Client: Which surface of the RRM domain of human RNA exonuclease 5 does this antibody Fv cover?

Target: STVYAGPFSKNCNLRALKRLFKSFGPVQSMTFVLETRQPHLCIQYEVLEAAQLAIESLDGILVDGICIKVQRPVT

Starting design: VH: QVQLVQSGAEVKKPGSSVKVSCKASGYTFTDYYISWVRQAPGQGLEWMGRIDPKSGDTNYAQKFQGRVTITADKSTSTAYMELSSLRSEDTAVYYCARQLLGRKYDYAMDYWGQGTTVTVSS VL: QSVLTQPPSASGTPGQRVTISCSGSSSKFDDNEMNWYQQLPGTAPKLLIYDNDIHMRGVPDRFSGSKSGTSASLAISGLQSEDEADYYCAADDISLDSLVFGGGIKLTVL

Consultant: It covers the loop from K10 to N13, a helix bearing L14, R15, K18 and K22, and a strand edge around F32. Nothing here is assayed: structures and binding effects alike are computed. Binder residues carry HC or LC, for heavy or light chain, and the rest are the target's. Numbering is sequential along each chain.

Client: The first trial makes HC Q to V at position 99, HC R to M at position 103 and LC D to M at position 53. HC Q99 has no stable contact, HC R103 touches N11 and N13, and LC D53 pairs with K18 and K22. Is binding diminished?

Consultant: Yes, predicted binding is greatly diminished. No reliable pose emerges, so the cause is unclear. The starting design remains the current lead.

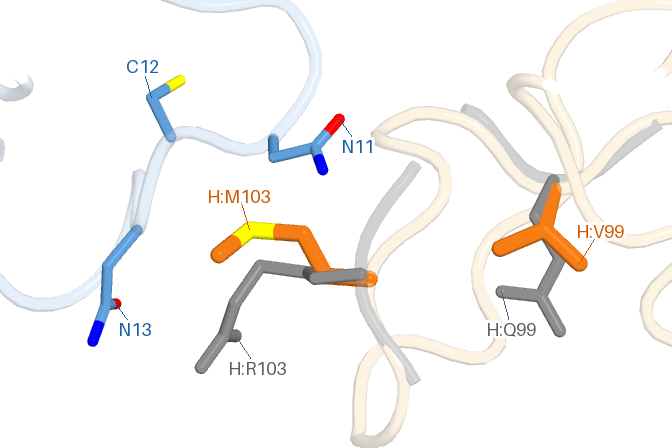
HC R to M at position 103 and Q to V at position 99, overlaid on the earlier pose, with old side chains gray, new ones orange and target N11 to N13 blue. In every panel, a dashed line is a polar contact in that particular model; some don't hold up in repeat predictions, and the text doesn't count them.

Client: What would you anticipate from HC G to Q at position 102 and LC K to N at position 28? The glycine hydrogen-bonds with K10, backbone to backbone; the lysine has no regular partner.

Consultant: A predicted improvement, and both replacements carry forward. HC Q102 keeps the backbone bond, LC N28 stays unengaged, and HC L101 loses some contact with F32. These contacts don't explain the gain.

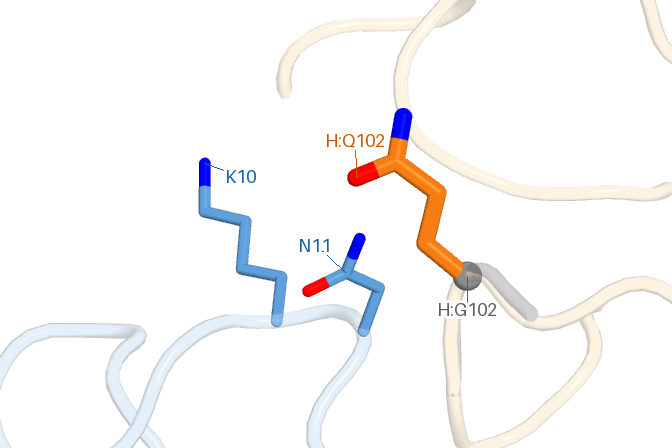
HC G to Q at position 102, beside target K10 and N11.

Client: How is recognition affected by HC Q to K at position 99, HC Q to T at position 102, LC D to M at position 53 and LC R to M at position 57? The first three sit as described; LC R57 bonds with F32's backbone, touches V33 and pairs with E35.

Consultant: Modelled recognition improves, and all four join the current lead. HC T102 adds hydrogen bonds to K10 and N11, plausibly because its hydroxyl sits close to the main chain. LC M53 trades salt bridges for packing against K18, K22 and V27; lysine stems can offer a nonpolar surface. LC M57 keeps F32 and V33 but loses E35, while HC K99 makes no lasting contact. No single replacement can take the credit.

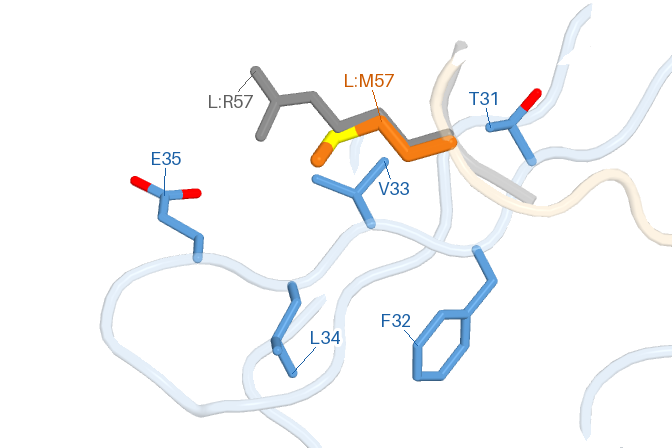
LC R to M at position 57, along target T31 to E35.

Client: Is it favourable to combine HC Y to F at position 32, HC D to G at position 106 and LC Y to M at position 50? The HC residues graze K10 and R15 respectively. The framework residue LC Y50 lies against L14 and R15, hydrogen-bonding to the latter.

Consultant: No, it is predicted to be strongly unfavourable. LC M50 touches L14 and F32 but not R15, and both HC positions disengage. HC L101 and HC T102 also lose contacts, suggesting that CDR-H3 is unsettled.

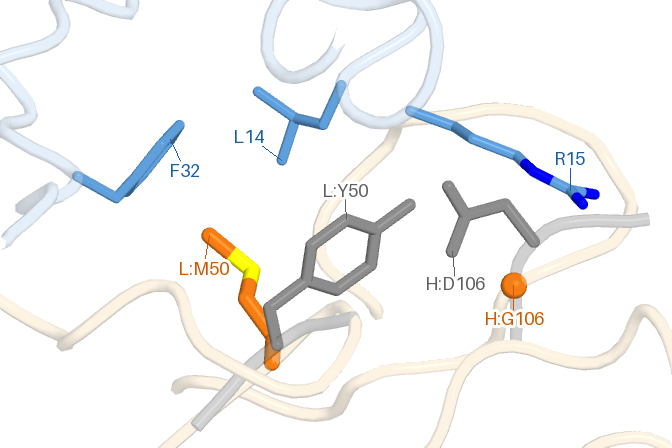
LC Y to M at position 50 and HC D to G at position 106, with target L14, R15 and F32.

Client: Is binding diminished by HC T to M at position 102 with LC H to L at position 55? The threonine bonds to K10 and N11; the histidine touches T31 and pairs its backbone with M30 and F32.

Consultant: Yes, computed binding is diminished. LC L55 preserves those contacts, whereas HC M102 keeps the backbone bond but swaps side-chain hydrogen bonds for packing. The missing hydroxyl is a likely contributor.

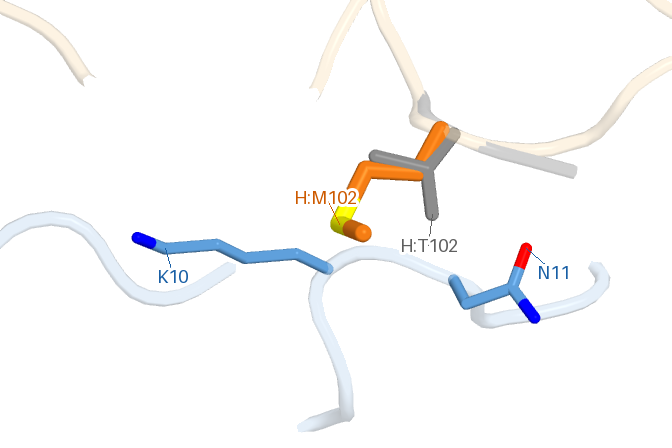
HC T to M at position 102, beside target K10 and N11.

Client: What would you expect from HC T to I at position 102, on that same loop, plus HC D to S at position 106, where the aspartate brushes R15?

Consultant: A steep predicted decline, without a dependable pose. Isoleucine branches like threonine but lacks its hydroxyl, which may matter here.

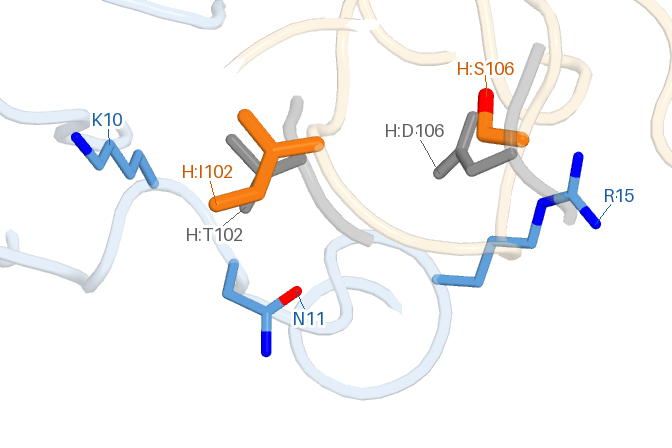
HC T to I at position 102 and D to S at position 106, overlaid near target K10, N11 and R15.

Client: How does recognition respond to HC G to S at position 26, with LC E to S at position 33, LC D to T at position 51 and LC I to R at position 54? HC G26 grazes R37, LC E33 touches R15, and LC D51 forms salt bridges with R15 and K18. LC I54 nestles among L14, K18, M30, T31 and F32.

Consultant: Predicted recognition suffers badly, and the pose is uncertain. Removing two acids and putting arginine into a largely nonpolar patch probably suits this basic helix poorly.

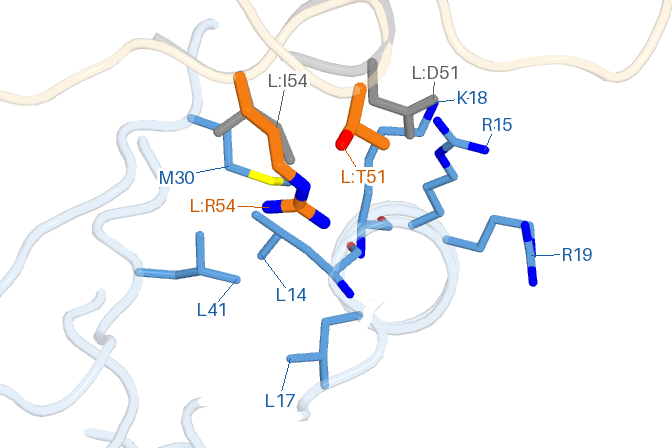
LC I to R at position 54 and D to T at position 51, overlaid near target L14, R15, K18 and M30.

Client: Would HC Y to R at position 32, LC I to N at position 54 and LC D to Q at position 92 be favourable? The tyrosine skims K10, the isoleucine fills that patch, and the aspartate pairs with R15.

Consultant: No, highly unfavourable in the model, with no trustworthy placement. Lost hydrophobic packing and poorer charge matching could both contribute.

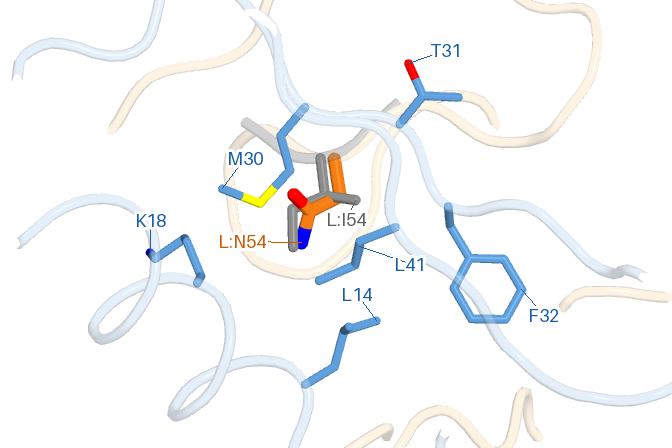
LC I to N at position 54, overlaid near target L14, K18, M30 and F32.

Client: Do HC L to D at position 101 and HC R to N at position 103 diminish binding? The leucine contacts K10, C12, L14 and F32; the arginine bonds to N11 through its backbone and touches N13.

Consultant: Yes, expected binding falls sharply. The new contacts are uncertain, but burying a carboxylate beside L14 and F32 is probably costly.

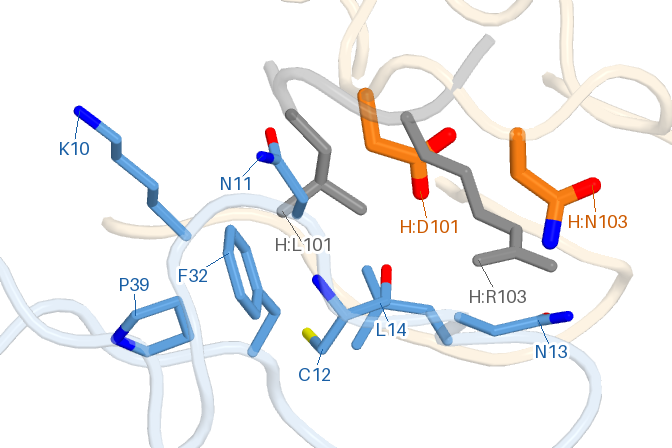
HC L to D at position 101 and R to N at position 103, with target K10 to L14 and F32.

Client: What do you anticipate for HC Y to D at position 32, HC L to I at position 100 and HC R to S at position 103? The originals respectively graze K10, rest on F32, and meet N11 and N13.

Consultant: A large predicted decline. HC D32 and HC I100 hold no contact, HC S103 only brushes C12, and LC D92 loses R15. Leucine's shape and arginine's reach may both count.

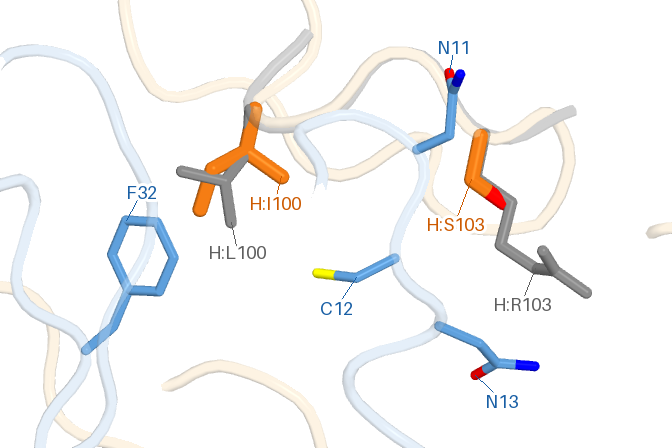
HC R to S at position 103 and L to I at position 100, with target N11 to N13 and F32.

Client: What happens to recognition with HC T to M at position 102, HC R to I at position 103 and LC M to R at position 57? The HC pair grips the target loop, and the methionine meets F32 and V33.

Consultant: Modelled recognition suffers severely, leaving no convincing pose. Two purely nonpolar side chains may serve the asparagine-rich loop poorly.

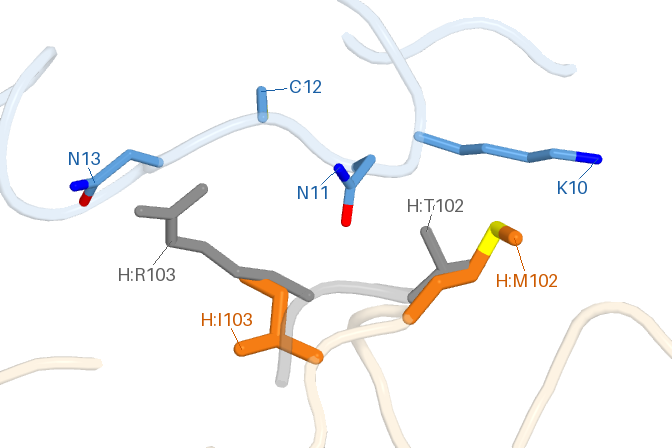
HC R to I at position 103 and T to M at position 102, overlaid near target K10 to N13.

Client: Is LC D to R at position 51 with LC D to F at position 92 favourable? Both aspartates pair with R15, and the first also with K18.

Consultant: No, the prediction is very unfavourable, with the pose unresolved. Exchanging these acids for a cation and a ring probably turns attraction into repulsion.

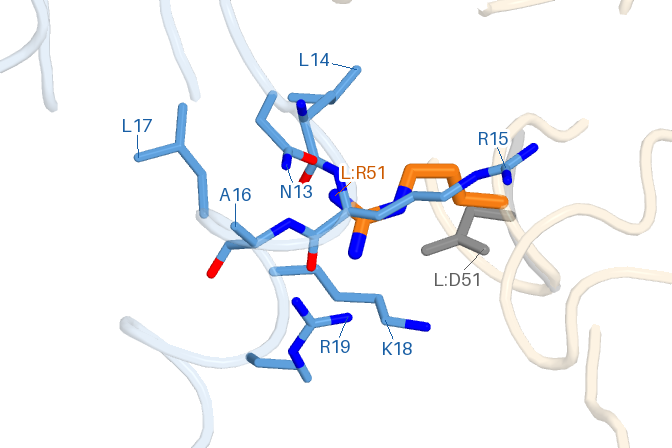
LC D to R at position 51, overlaid near target R15, K18 and R19.

Client: Is binding diminished by HC T to V at position 102, HC D to Y at position 106 and LC D to G at position 92? The threonine bonds to K10 and N11; the aspartates respectively skim and pair with R15.

Consultant: Yes, greatly, the model predicts, and it finds no firm pose. Valine mimics threonine's shape without its hydroxyl, and R15 loses two acidic neighbours; either could hurt.

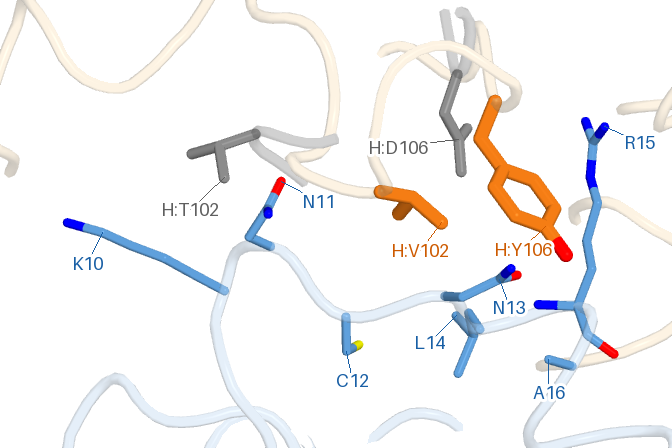
HC T to V at position 102 and D to Y at position 106, overlaid near target K10 to A16.

Client: What would follow from HC R to N at position 103, which meets N11 and N13, and LC I to V at position 54, wedged between helix and strand?

Consultant: A large decline in computed binding. HC N103 touches N11 and bonds to C12's backbone but leaves N13. LC V54 keeps K18, M30 and F32 but loses L14 and T31. Both may be too short.

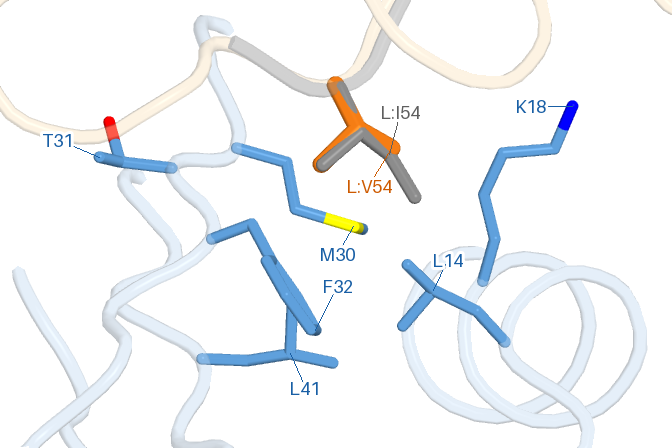
LC I to V at position 54, with target L14, K18 and M30 to F32.

Client: How does recognition fare with HC D to N at position 31, HC T to Q at position 102, LC H to Q at position 55 and LC M to R at position 57? HC D31 pairs with K10, HC T102 bonds to the loop, and both LC residues bond to the strand's backbone.

Consultant: Predicted recognition suffers heavily. Without a credible pose, a weaker hold around K10 is only a possible reason.

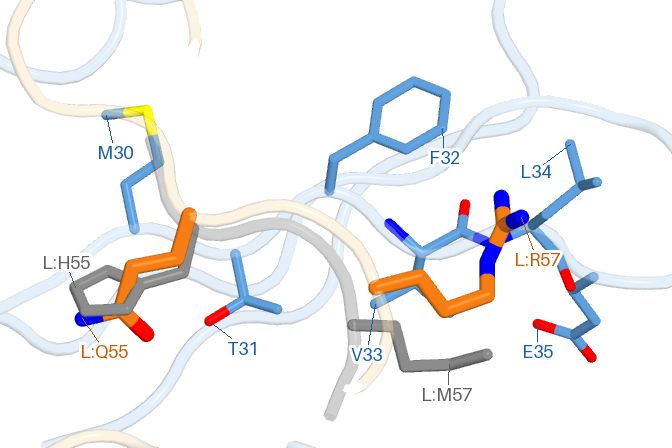
LC M to R at position 57 and H to Q at position 55, overlaid along target M30 to E35.

Client: Are HC G to Q at position 26, HC R to Y at position 103 and LC H to F at position 55 favourable together? The glycine grazes R37, the arginine meets N11 and N13, and the histidine lies along M30 to F32.

Consultant: Yes, they are predicted to be favourable, and all three enter the current lead. HC Y103 keeps the backbone bond to N11, lies against C12 and N13, and hydrogen-bonds to N13. HC Y105 gains a backbone bond to R15. LC F55 retains its backbone bonds without the T31 contact, and HC Q26 still only grazes R37. Tyrosine's ring and hydroxyl offer a plausible explanation, though the trial doesn't isolate them.

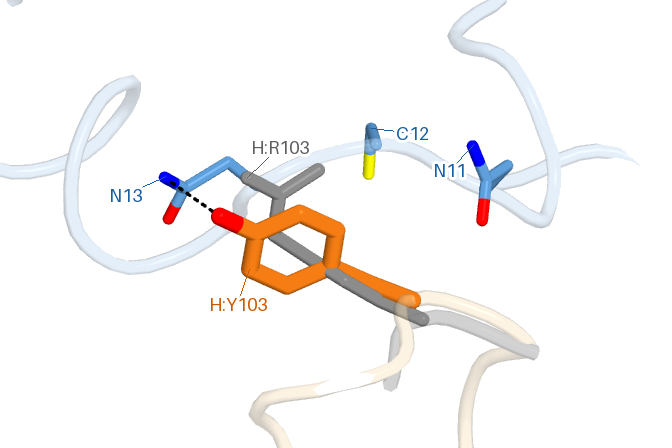
HC R to Y at position 103, beside target N11, C12 and N13.

Client: Is binding diminished by LC Y to F at position 50 and LC F to L at position 55? The former touches L14 and R15; the latter bonds with the M30 and F32 backbones.

Consultant: Yes, predicted binding is diminished. LC F50 loses R15, hinting that the hydroxyl helps. LC L55 keeps both bonds and touches T31, but LC M53 slips off V27.

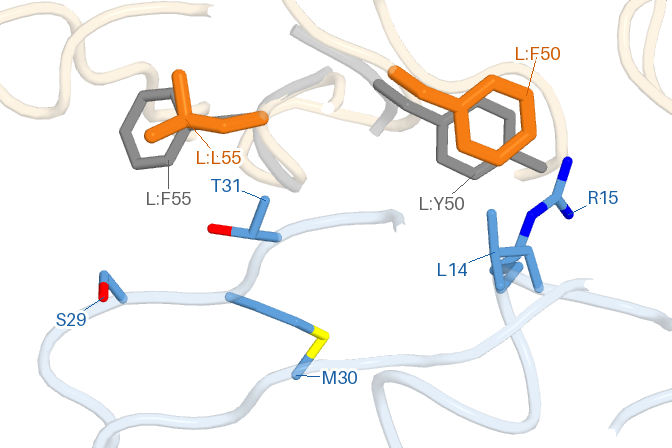
LC F to L at position 55 and Y to F at position 50, with target L14, R15 and S29 to T31.

Client: What would you anticipate from HC Y to S at position 103, LC N to R at position 32 and LC M to R at position 57? The tyrosine covers N11 to N13, the asparagine has no stable partner, and the methionine meets F32 and V33.

Consultant: A marked predicted decline. HC S103 scarcely reaches the loop, while LC R57 keeps the strand contacts. LC R32 brushes R15, which loses its salt bridge to LC D51 and its contacts with LC Y50 and HC Y105. Lost packing and charge repulsion may combine.

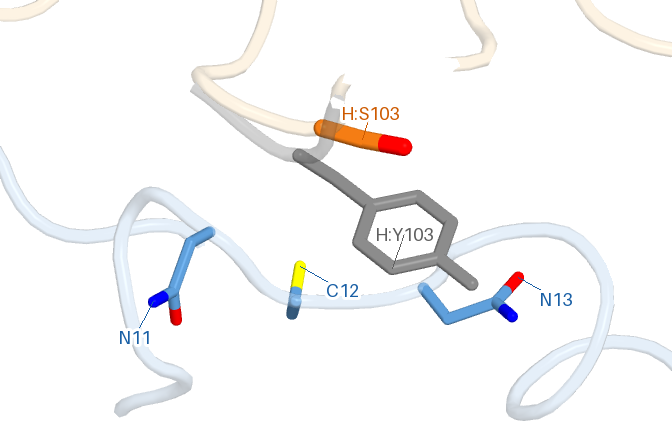
HC Y to S at position 103, beside target N11, C12 and N13.

Client: Which design is best overall?

Consultant: The current lead, predicted to bind far better than the start, with a confidently modelled interface. It carries HC Q26, HC K99, HC T102, HC Y103, LC N28, LC M53, LC F55 and LC M57.

Final design: VH: QVQLVQSGAEVKKPGSSVKVSCKASQYTFTDYYISWVRQAPGQGLEWMGRIDPKSGDTNYAQKFQGRVTITADKSTSTAYMELSSLRSEDTAVYYCARKLLTYKYDYAMDYWGQGTTVTVSS VL: QSVLTQPPSASGTPGQRVTISCSGSSSNFDDNEMNWYQQLPGTAPKLLIYDNMIFMMGVPDRFSGSKSGTSASLAISGLQSEDEADYYCAADDISLDSLVFGGGIKLTVL

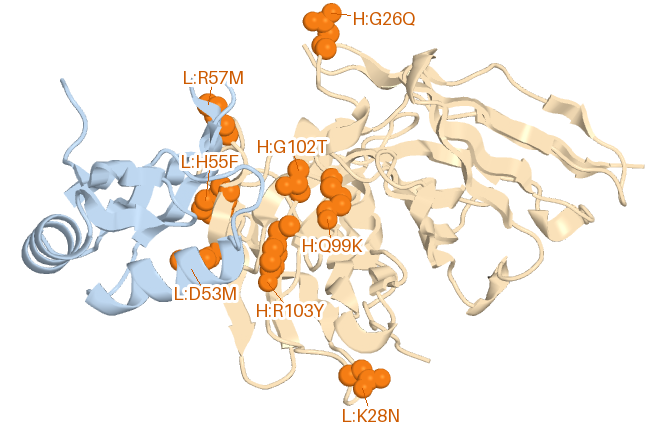
The final complex, with the target pale blue, the binder pale orange and side chains that differ from the start as orange spheres.

Client: So what does this target want from a binder?

Consultant: At the K10 to N13 loop, the predictions favour side chains that both pack and hydrogen-bond, as HC T102 and HC Y103 do. Around L14 and F32, they favour well-fitted hydrophobic residues: HC L100, HC L101 and LC I54. At the basic helix, they favour the acids LC D51 and LC D92 alongside LC Y50, while nonpolar LC M53 is accommodated beside K18 and K22. LC F55 and LC M57 hold the strand edge mainly through backbone bonds.

They argue against removing the hydroxyl of HC T102 or LC Y50, shrinking HC Y103 or LC I54, putting polar groups into the hydrophobic patch, and placing positive charge near R15. Because every trial combines replacements, each single-position preference remains an inference.